Researcher: What is the starting design, and how does it sit on the enterobacterial periplasmic protein YqjC?

Target sequence: MTFKKTVLLAVTVASLGMMSAAANAAAVTCASKQQSIEEQIQYAQQHNNTHRVAGLQKALSEVKSNCTEAGLRADLQKDVKEKQQKVAERQQELSEAQQTGKTDKISKKEKKLVEAQDELKEAQQALGQ

Starting binder: SERKIIKAILIILQQIVLAIIEDIEEDIRELRREGGSRRTRRRIRRLKKILKKLIKLYQYLIVIYVVPYQ

Modeller: It is a 70-residue minibinder with two helices. On the second, Tyr58, Gln59, Ile62, Val63 and Val66 cover the target's Ile37 and the helix from His51 to Glu62. The first helix also meets target His51, and binder Lys4 forms a salt bridge with target Glu122. All structures here, and all verdicts on whether binding improves, worsens or holds, are computed rather than measured.

Researcher: What does Tyr58Asp do to the binder?

Modeller: Predicted affinity falls sharply. The tyrosine lies against target His51 and Arg52, whereas the mutant has no reliable pose. Aspartate could pair with arginine, but probably cannot replace the ring's broad surface.

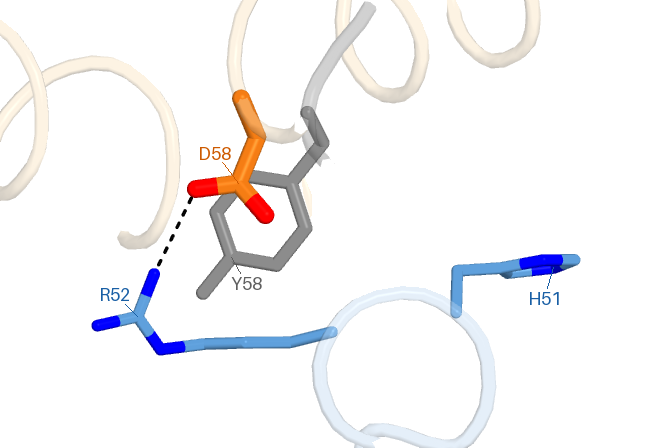
Tyr58Asp beside target His51 and Arg52, with the old side chain gray, the new one orange and target residues blue. These views use one predicted model apiece and draw its polar contacts as dashes; the text follows the consensus of the predictions, so the two can differ.

Researcher: And Ile62Lys?

Modeller: It ranks far lower. Isoleucine rests on target Arg52, Gly55 and Leu56; with lysine, the placement is uncertain. A positive charge likely suits neither this largely nonpolar patch nor the arginine.

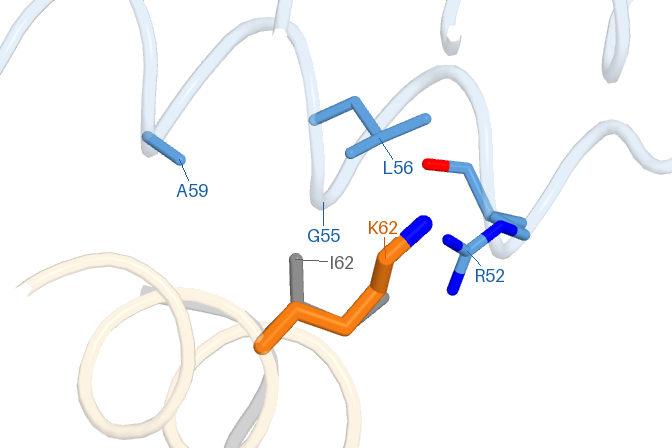
Ile62Lys overlaid on the baseline pose, with target Arg52, Gly55 and Leu56.

Researcher: What about Tyr58Gly?

Modeller: Predicted affinity drops steeply, and no dependable pose emerges. Glycine leaves nothing to cover target His51 and Arg52 and may loosen the helix. Together with aspartate, it suggests the ring matters.

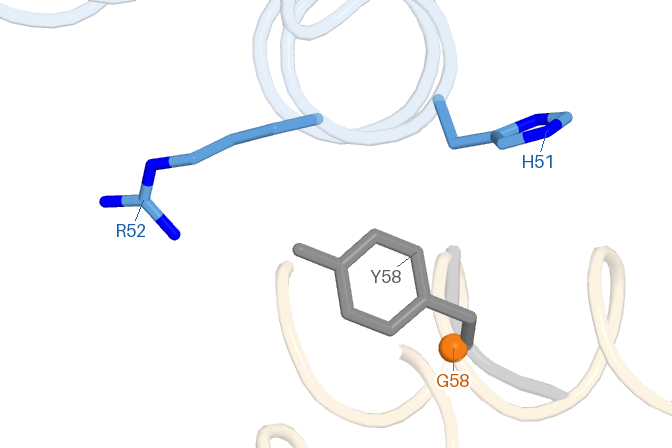
Tyr58Gly overlaid on the baseline pose, near target His51 and Arg52.

Researcher: How does Gln59Ser fare?

Modeller: The mutant ranks lower. Glutamine lies over target Gly55, and serine may be too short to reach it, though the mutant's pose is too uncertain to tell.

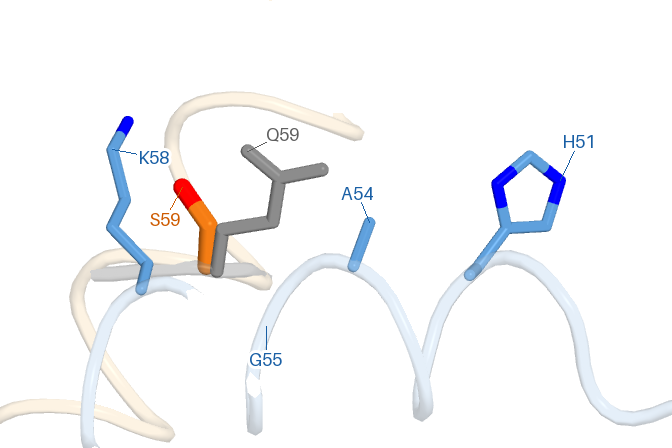
Gln59Ser overlaid on the baseline pose, with target Ala54, Gly55 and Lys58.

Researcher: Take Glu2Leu/Lys4Glu/Glu25Ser.

Modeller: That ranks much lower, with no trustworthy pose. Binder Glu2 only grazes target Glu119, but the other substitutions remove the partners in a salt bridge to target Glu122 and a hydrogen bond to target His51. Either loss could matter.

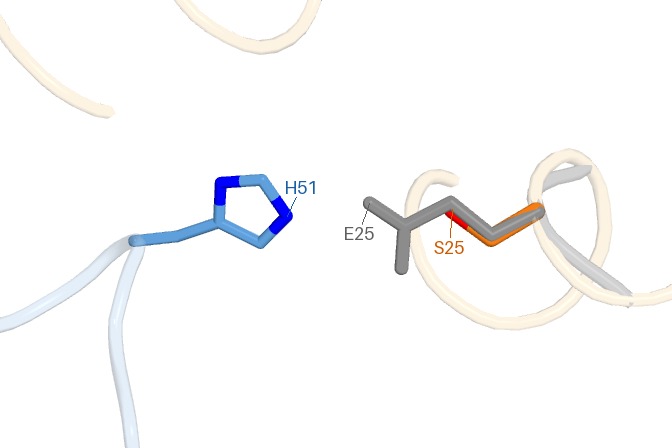
Glu25Ser overlaid on the baseline pose, beside target His51.

Researcher: What happens with Val66Ala?

Modeller: There is a large fall in predicted affinity. Valine meets target Ile37, while the alanine mutant cannot be placed reliably. A lone methyl group probably leaves that hydrophobic contact unfilled.

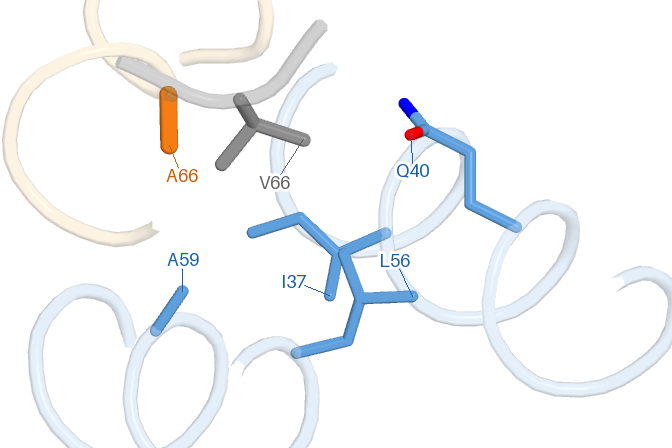
Val66Ala overlaid on the baseline pose, near target Ile37 and Ala59.

Researcher: And Gln15Thr/Ala19Ile/Val66Ile?

Modeller: Predicted affinity rises, making this the baseline. The pose shifts: binder residue 15 moves from target Val13 to Leu9, which Ile19 also meets where alanine had no steady partner. Binder Ile66 adds target Ala59 to Ile37, and binder Tyr65 gains a hydrogen bond to target Ser20. Extra nonpolar contact may help, but no single substitution can be credited.

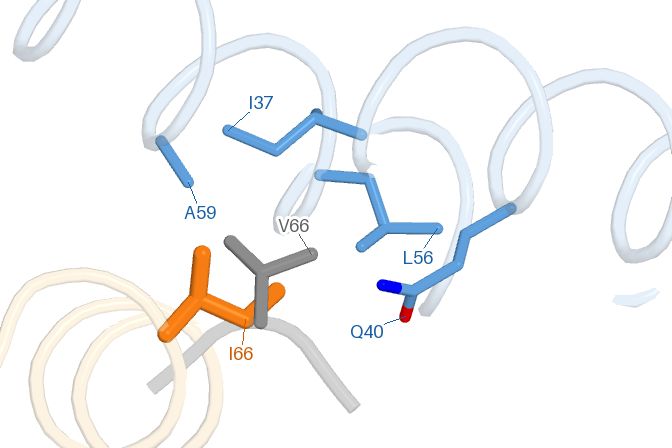
Val66Ile with target Ile37, Leu56 and Ala59.

Researcher: What does Asp23Glu do?

Modeller: It ranks higher and is carried forward. Aspartate forms a salt bridge with target Lys5; glutamate lies along that lysine instead, perhaps helped by its extra length while keeping the complementary charge. Binder Val67 gains a backbone hydrogen bond to target Lys33, and the bond to target Ser20 disappears.

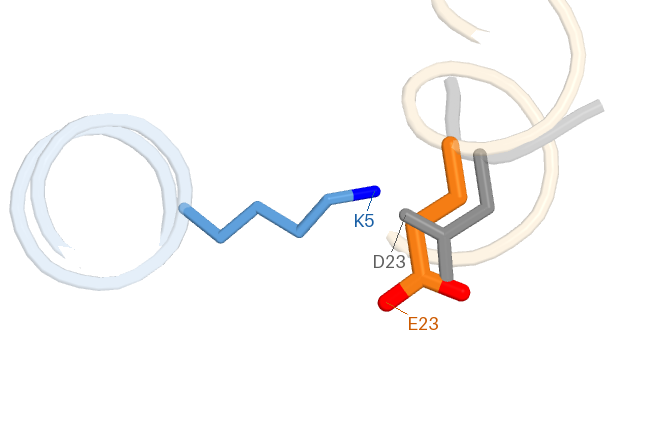
Asp23Glu beside target Lys5.

Researcher: How about Ile62Val/Val67His/Gln70Leu?

Modeller: Predicted affinity falls. The smaller Val62 keeps target Gly55 and Leu56 but loses Arg52. His67 bonds to target Lys33 yet gives up valine's contacts with target Ala59 and Glu62. Leu70 trades hydrogen bonds to target Lys33 and Gln40 for contact with Glu62. These losses seem to outweigh new contacts on the binder's first helix.

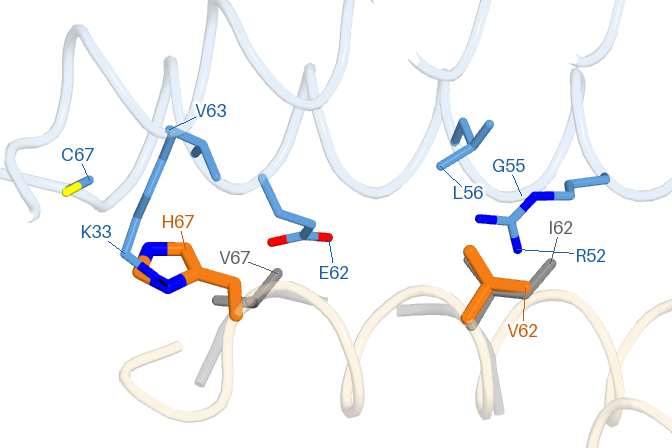
Val67His and Ile62Val with target Lys33, Arg52, Gly55 and Leu56.

Researcher: And Thr15Glu?

Modeller: It ranks far below the baseline. Threonine lightly touches target Leu9, Thr12, Val13 and Leu16, while glutamate only brushes target His51 in a different pose. That mostly hydrophobic face probably disfavors a charge.

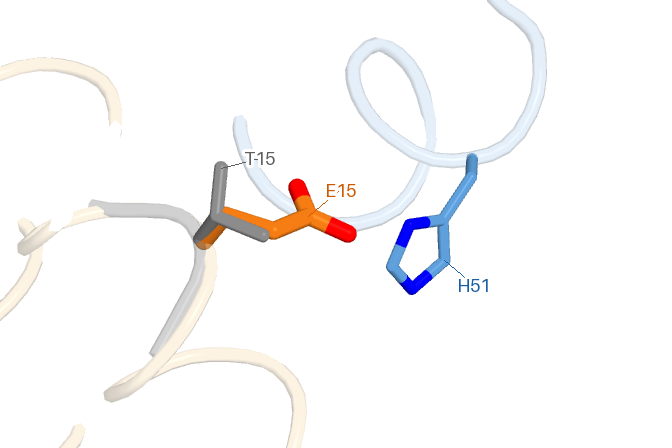
Thr15Glu near target His51, with the old binder overlaid on the new pose.

Researcher: What of Ile11Val/Glu22Asp/Val67Ile?

Modeller: This mutant ranks lower. Shortening binder residue 11 loses its contact with target Leu16. Asp22 settles against target Leu8, which glutamate only skimmed, and Ile67 adds target Val63 to Ala59 and Glu62 but loses the backbone bond to Lys33. Either lost contact might be responsible.

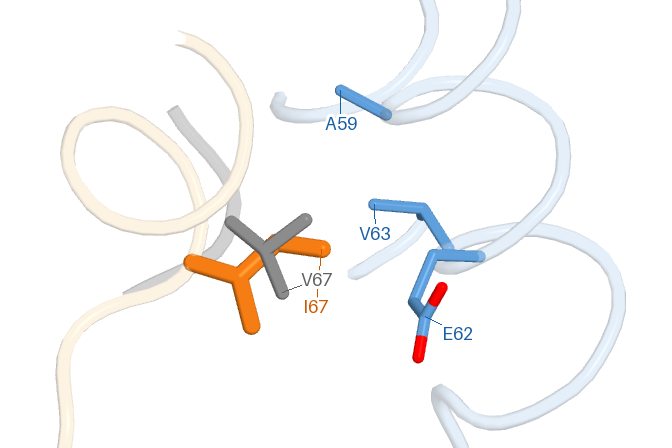
Val67Ile with target Ala59, Glu62 and Val63.

Researcher: Consider Ile11Thr/Gln59Asn/Ile62Tyr.

Modeller: Predicted affinity falls a long way, leaving no credible pose. Threonine offers target Leu16 less nonpolar surface, asparagine may miss glutamine's hydrogen bond to target Lys58, and tyrosine may crowd target Gly55 and Leu56. Their effects cannot be separated.

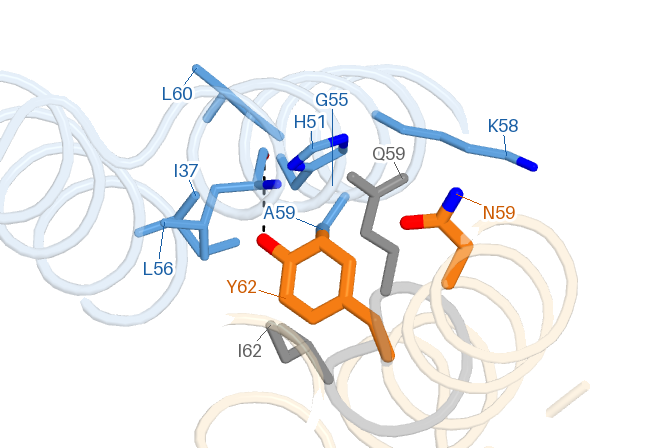
Ile62Tyr and Gln59Asn with target Gly55, Leu56 and Lys58.

Researcher: And Tyr58Phe/Gln59Arg/Gln70Asn?

Modeller: It ranks much lower. Phe58 still covers target His51 and Arg52. Arg59 keeps target Ala54 and Gly55 but loses the bond to Lys58, a like charge. Asn70 loses the bonds to target Lys33 and Gln40, and binder Val67 also lets go of Lys33. The missing hydrogen bonds plausibly cost more than added first-helix contacts return.

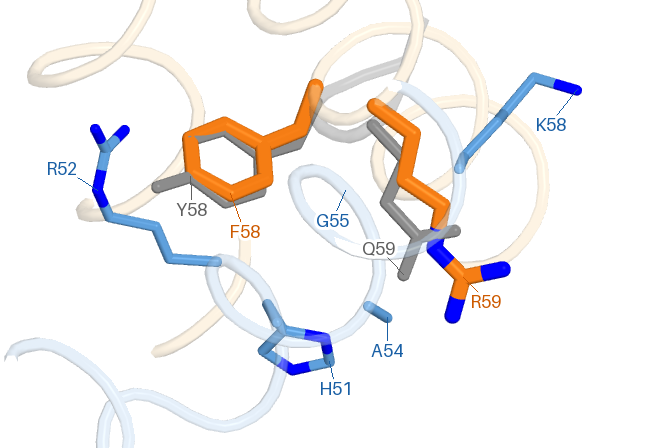
Gln59Arg and Tyr58Phe with target His51, Arg52, Gly55 and Lys58.

Researcher: What does Val63Glu/Ile66Leu/Gln70Glu give?

Modeller: A steep drop in predicted affinity, with an unresolved pose. Glutamate puts a charge where valine meets target Lys58 and Ala59, leucine reshapes the contact with target Ile37, Leu56 and Ala59, and Glu70 alters the hydrogen-bonding partner of target Gln40. Any could contribute.

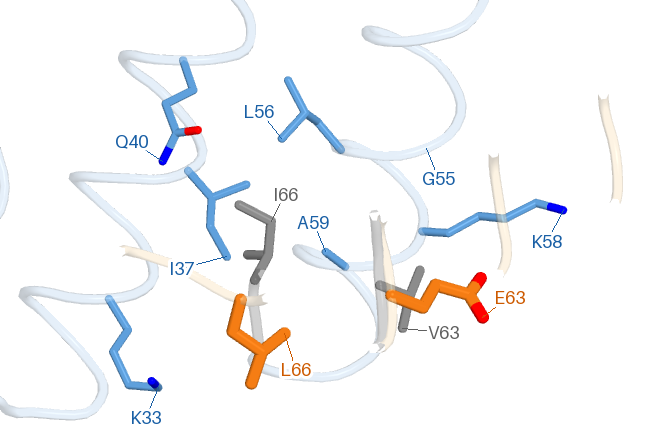
Ile66Leu and Val63Glu overlaid on the baseline pose, with target Ile37, Lys58 and Ala59.

Researcher: And Ile66Met alone?

Modeller: That ranks far lower, without a convincing pose. Isoleucine fits among target Ile37, Leu56 and Ala59. Methionine is hydrophobic too, but longer and unbranched, so shape appears to matter here.

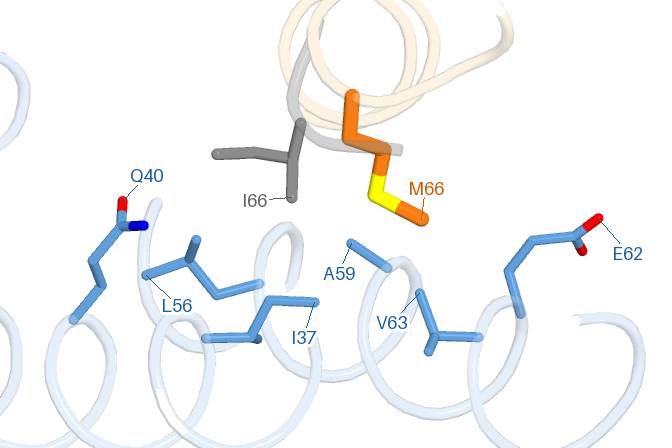
Ile66Met overlaid on the baseline pose, with target Ile37, Leu56 and Ala59.

Researcher: How does Leu18Gln fare?

Modeller: Predicted affinity rises, and it becomes the baseline. Leucine hardly reaches target Thr12, whereas glutamine sits against it, and its amide may suit the threonine's hydroxyl. Binder Gln59 also gains a hydrogen bond to the backbone of target His51.

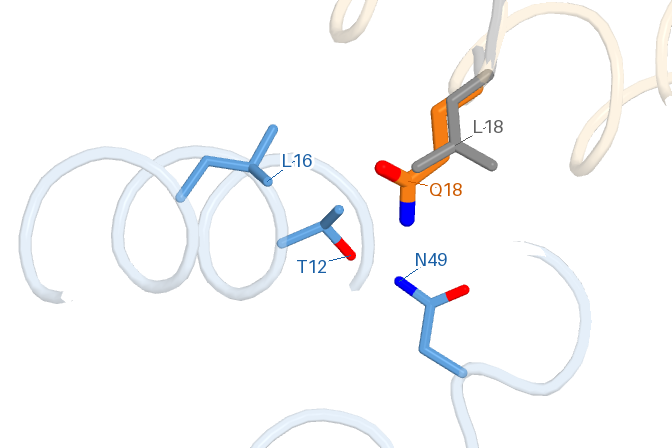
Leu18Gln with target Thr12, Leu16 and Asn49.

Researcher: What about Ile19Leu/Ile66Val/Pro68Asn?

Modeller: It ranks higher and replaces the baseline, though the contacts don't explain why. Leu19 touches target Leu9 more lightly than isoleucine, Val66 keeps target Ile37 and Ala59 but loses Leu56, and binder Gln70 loses its backbone bond to target Lys33. Neither residue at 68 has a steady target contact; removing proline might ease the binder's helix.

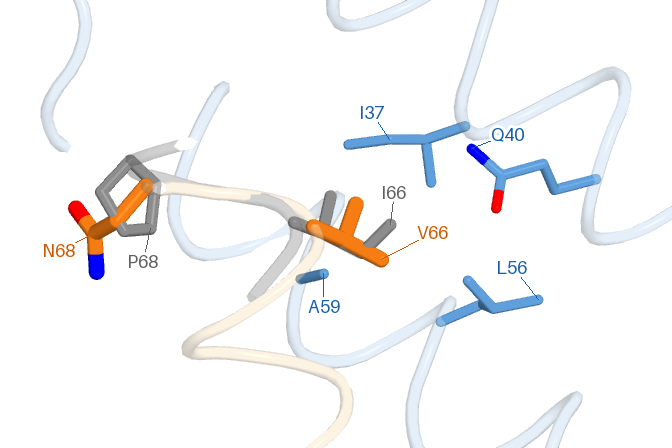
Ile66Val and Pro68Asn with target Ile37, Leu56 and Ala59.

Researcher: And Ile21Met?

Modeller: Predicted affinity is essentially unchanged, so the baseline stays. Methionine rests on target His51, which isoleucine only grazes. Binder Gln18 loses a hydrogen bond to target Thr12, while binder Arg29 no longer sits near the like-charged target Lys4. These changes may cancel.

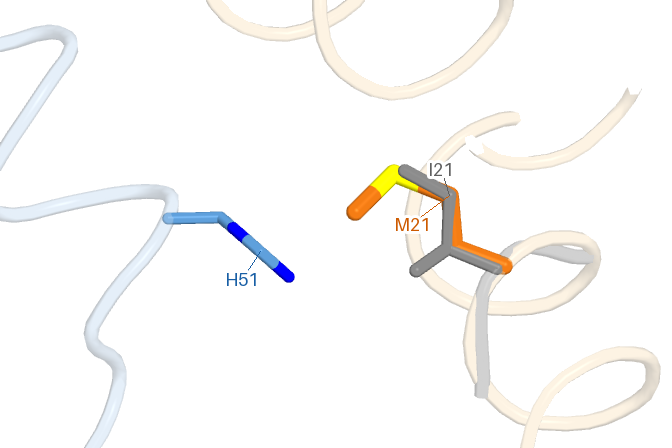
Ile21Met beside target His51.

Researcher: Which design comes out best overall?

Modeller: The one carrying Gln15Thr/Leu18Gln/Ala19Leu/Asp23Glu/Pro68Asn, with residue 66 back at valine. It ranks far above the start, and its predicted interface is confident.

Final binder: SERKIIKAILIILQTIVQLIIEEIEEDIRELRREGGSRRTRRRIRRLKKILKKLIKLYQYLIVIYVVNYQ

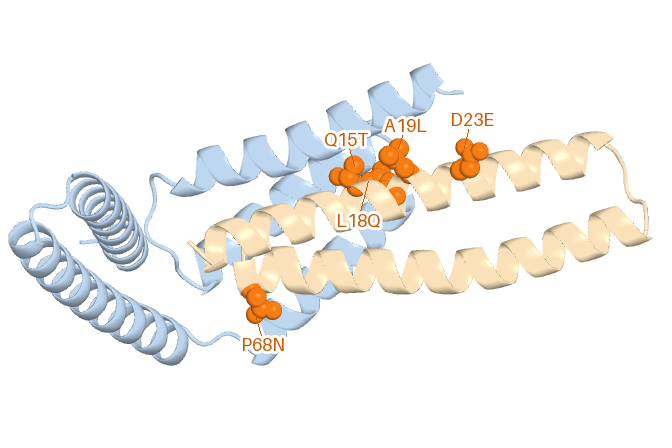
The final complex, with the target pale blue, the binder pale orange and side chains that differ from the start as orange spheres.

Researcher: So what does this target want from a binder?

Modeller: The predictions favor a closely fitted second helix: an aromatic ring at 58 over target His51 and Arg52, isoleucine at 62 over target Gly55 and Leu56, and valine or isoleucine at 66 against target Ile37 and Ala59. Glutamine at 59 bonds to target His51 and Lys58. Valines at 63 and 67 and glutamine at 70 seem worth keeping, though they change only alongside other substitutions.

On the first helix, they favor an uncharged residue such as threonine at 15 against target Leu9, glutamine at 18 for target Thr12, and glutamate at 23 for target Lys5. Binder Ile11 on target Leu16 and binder Glu25 on target His51 have less direct support. The predictions disfavor aspartate or glycine at 58, serine at 59, lysine at 62, glutamate at 15, and alanine or methionine at 66.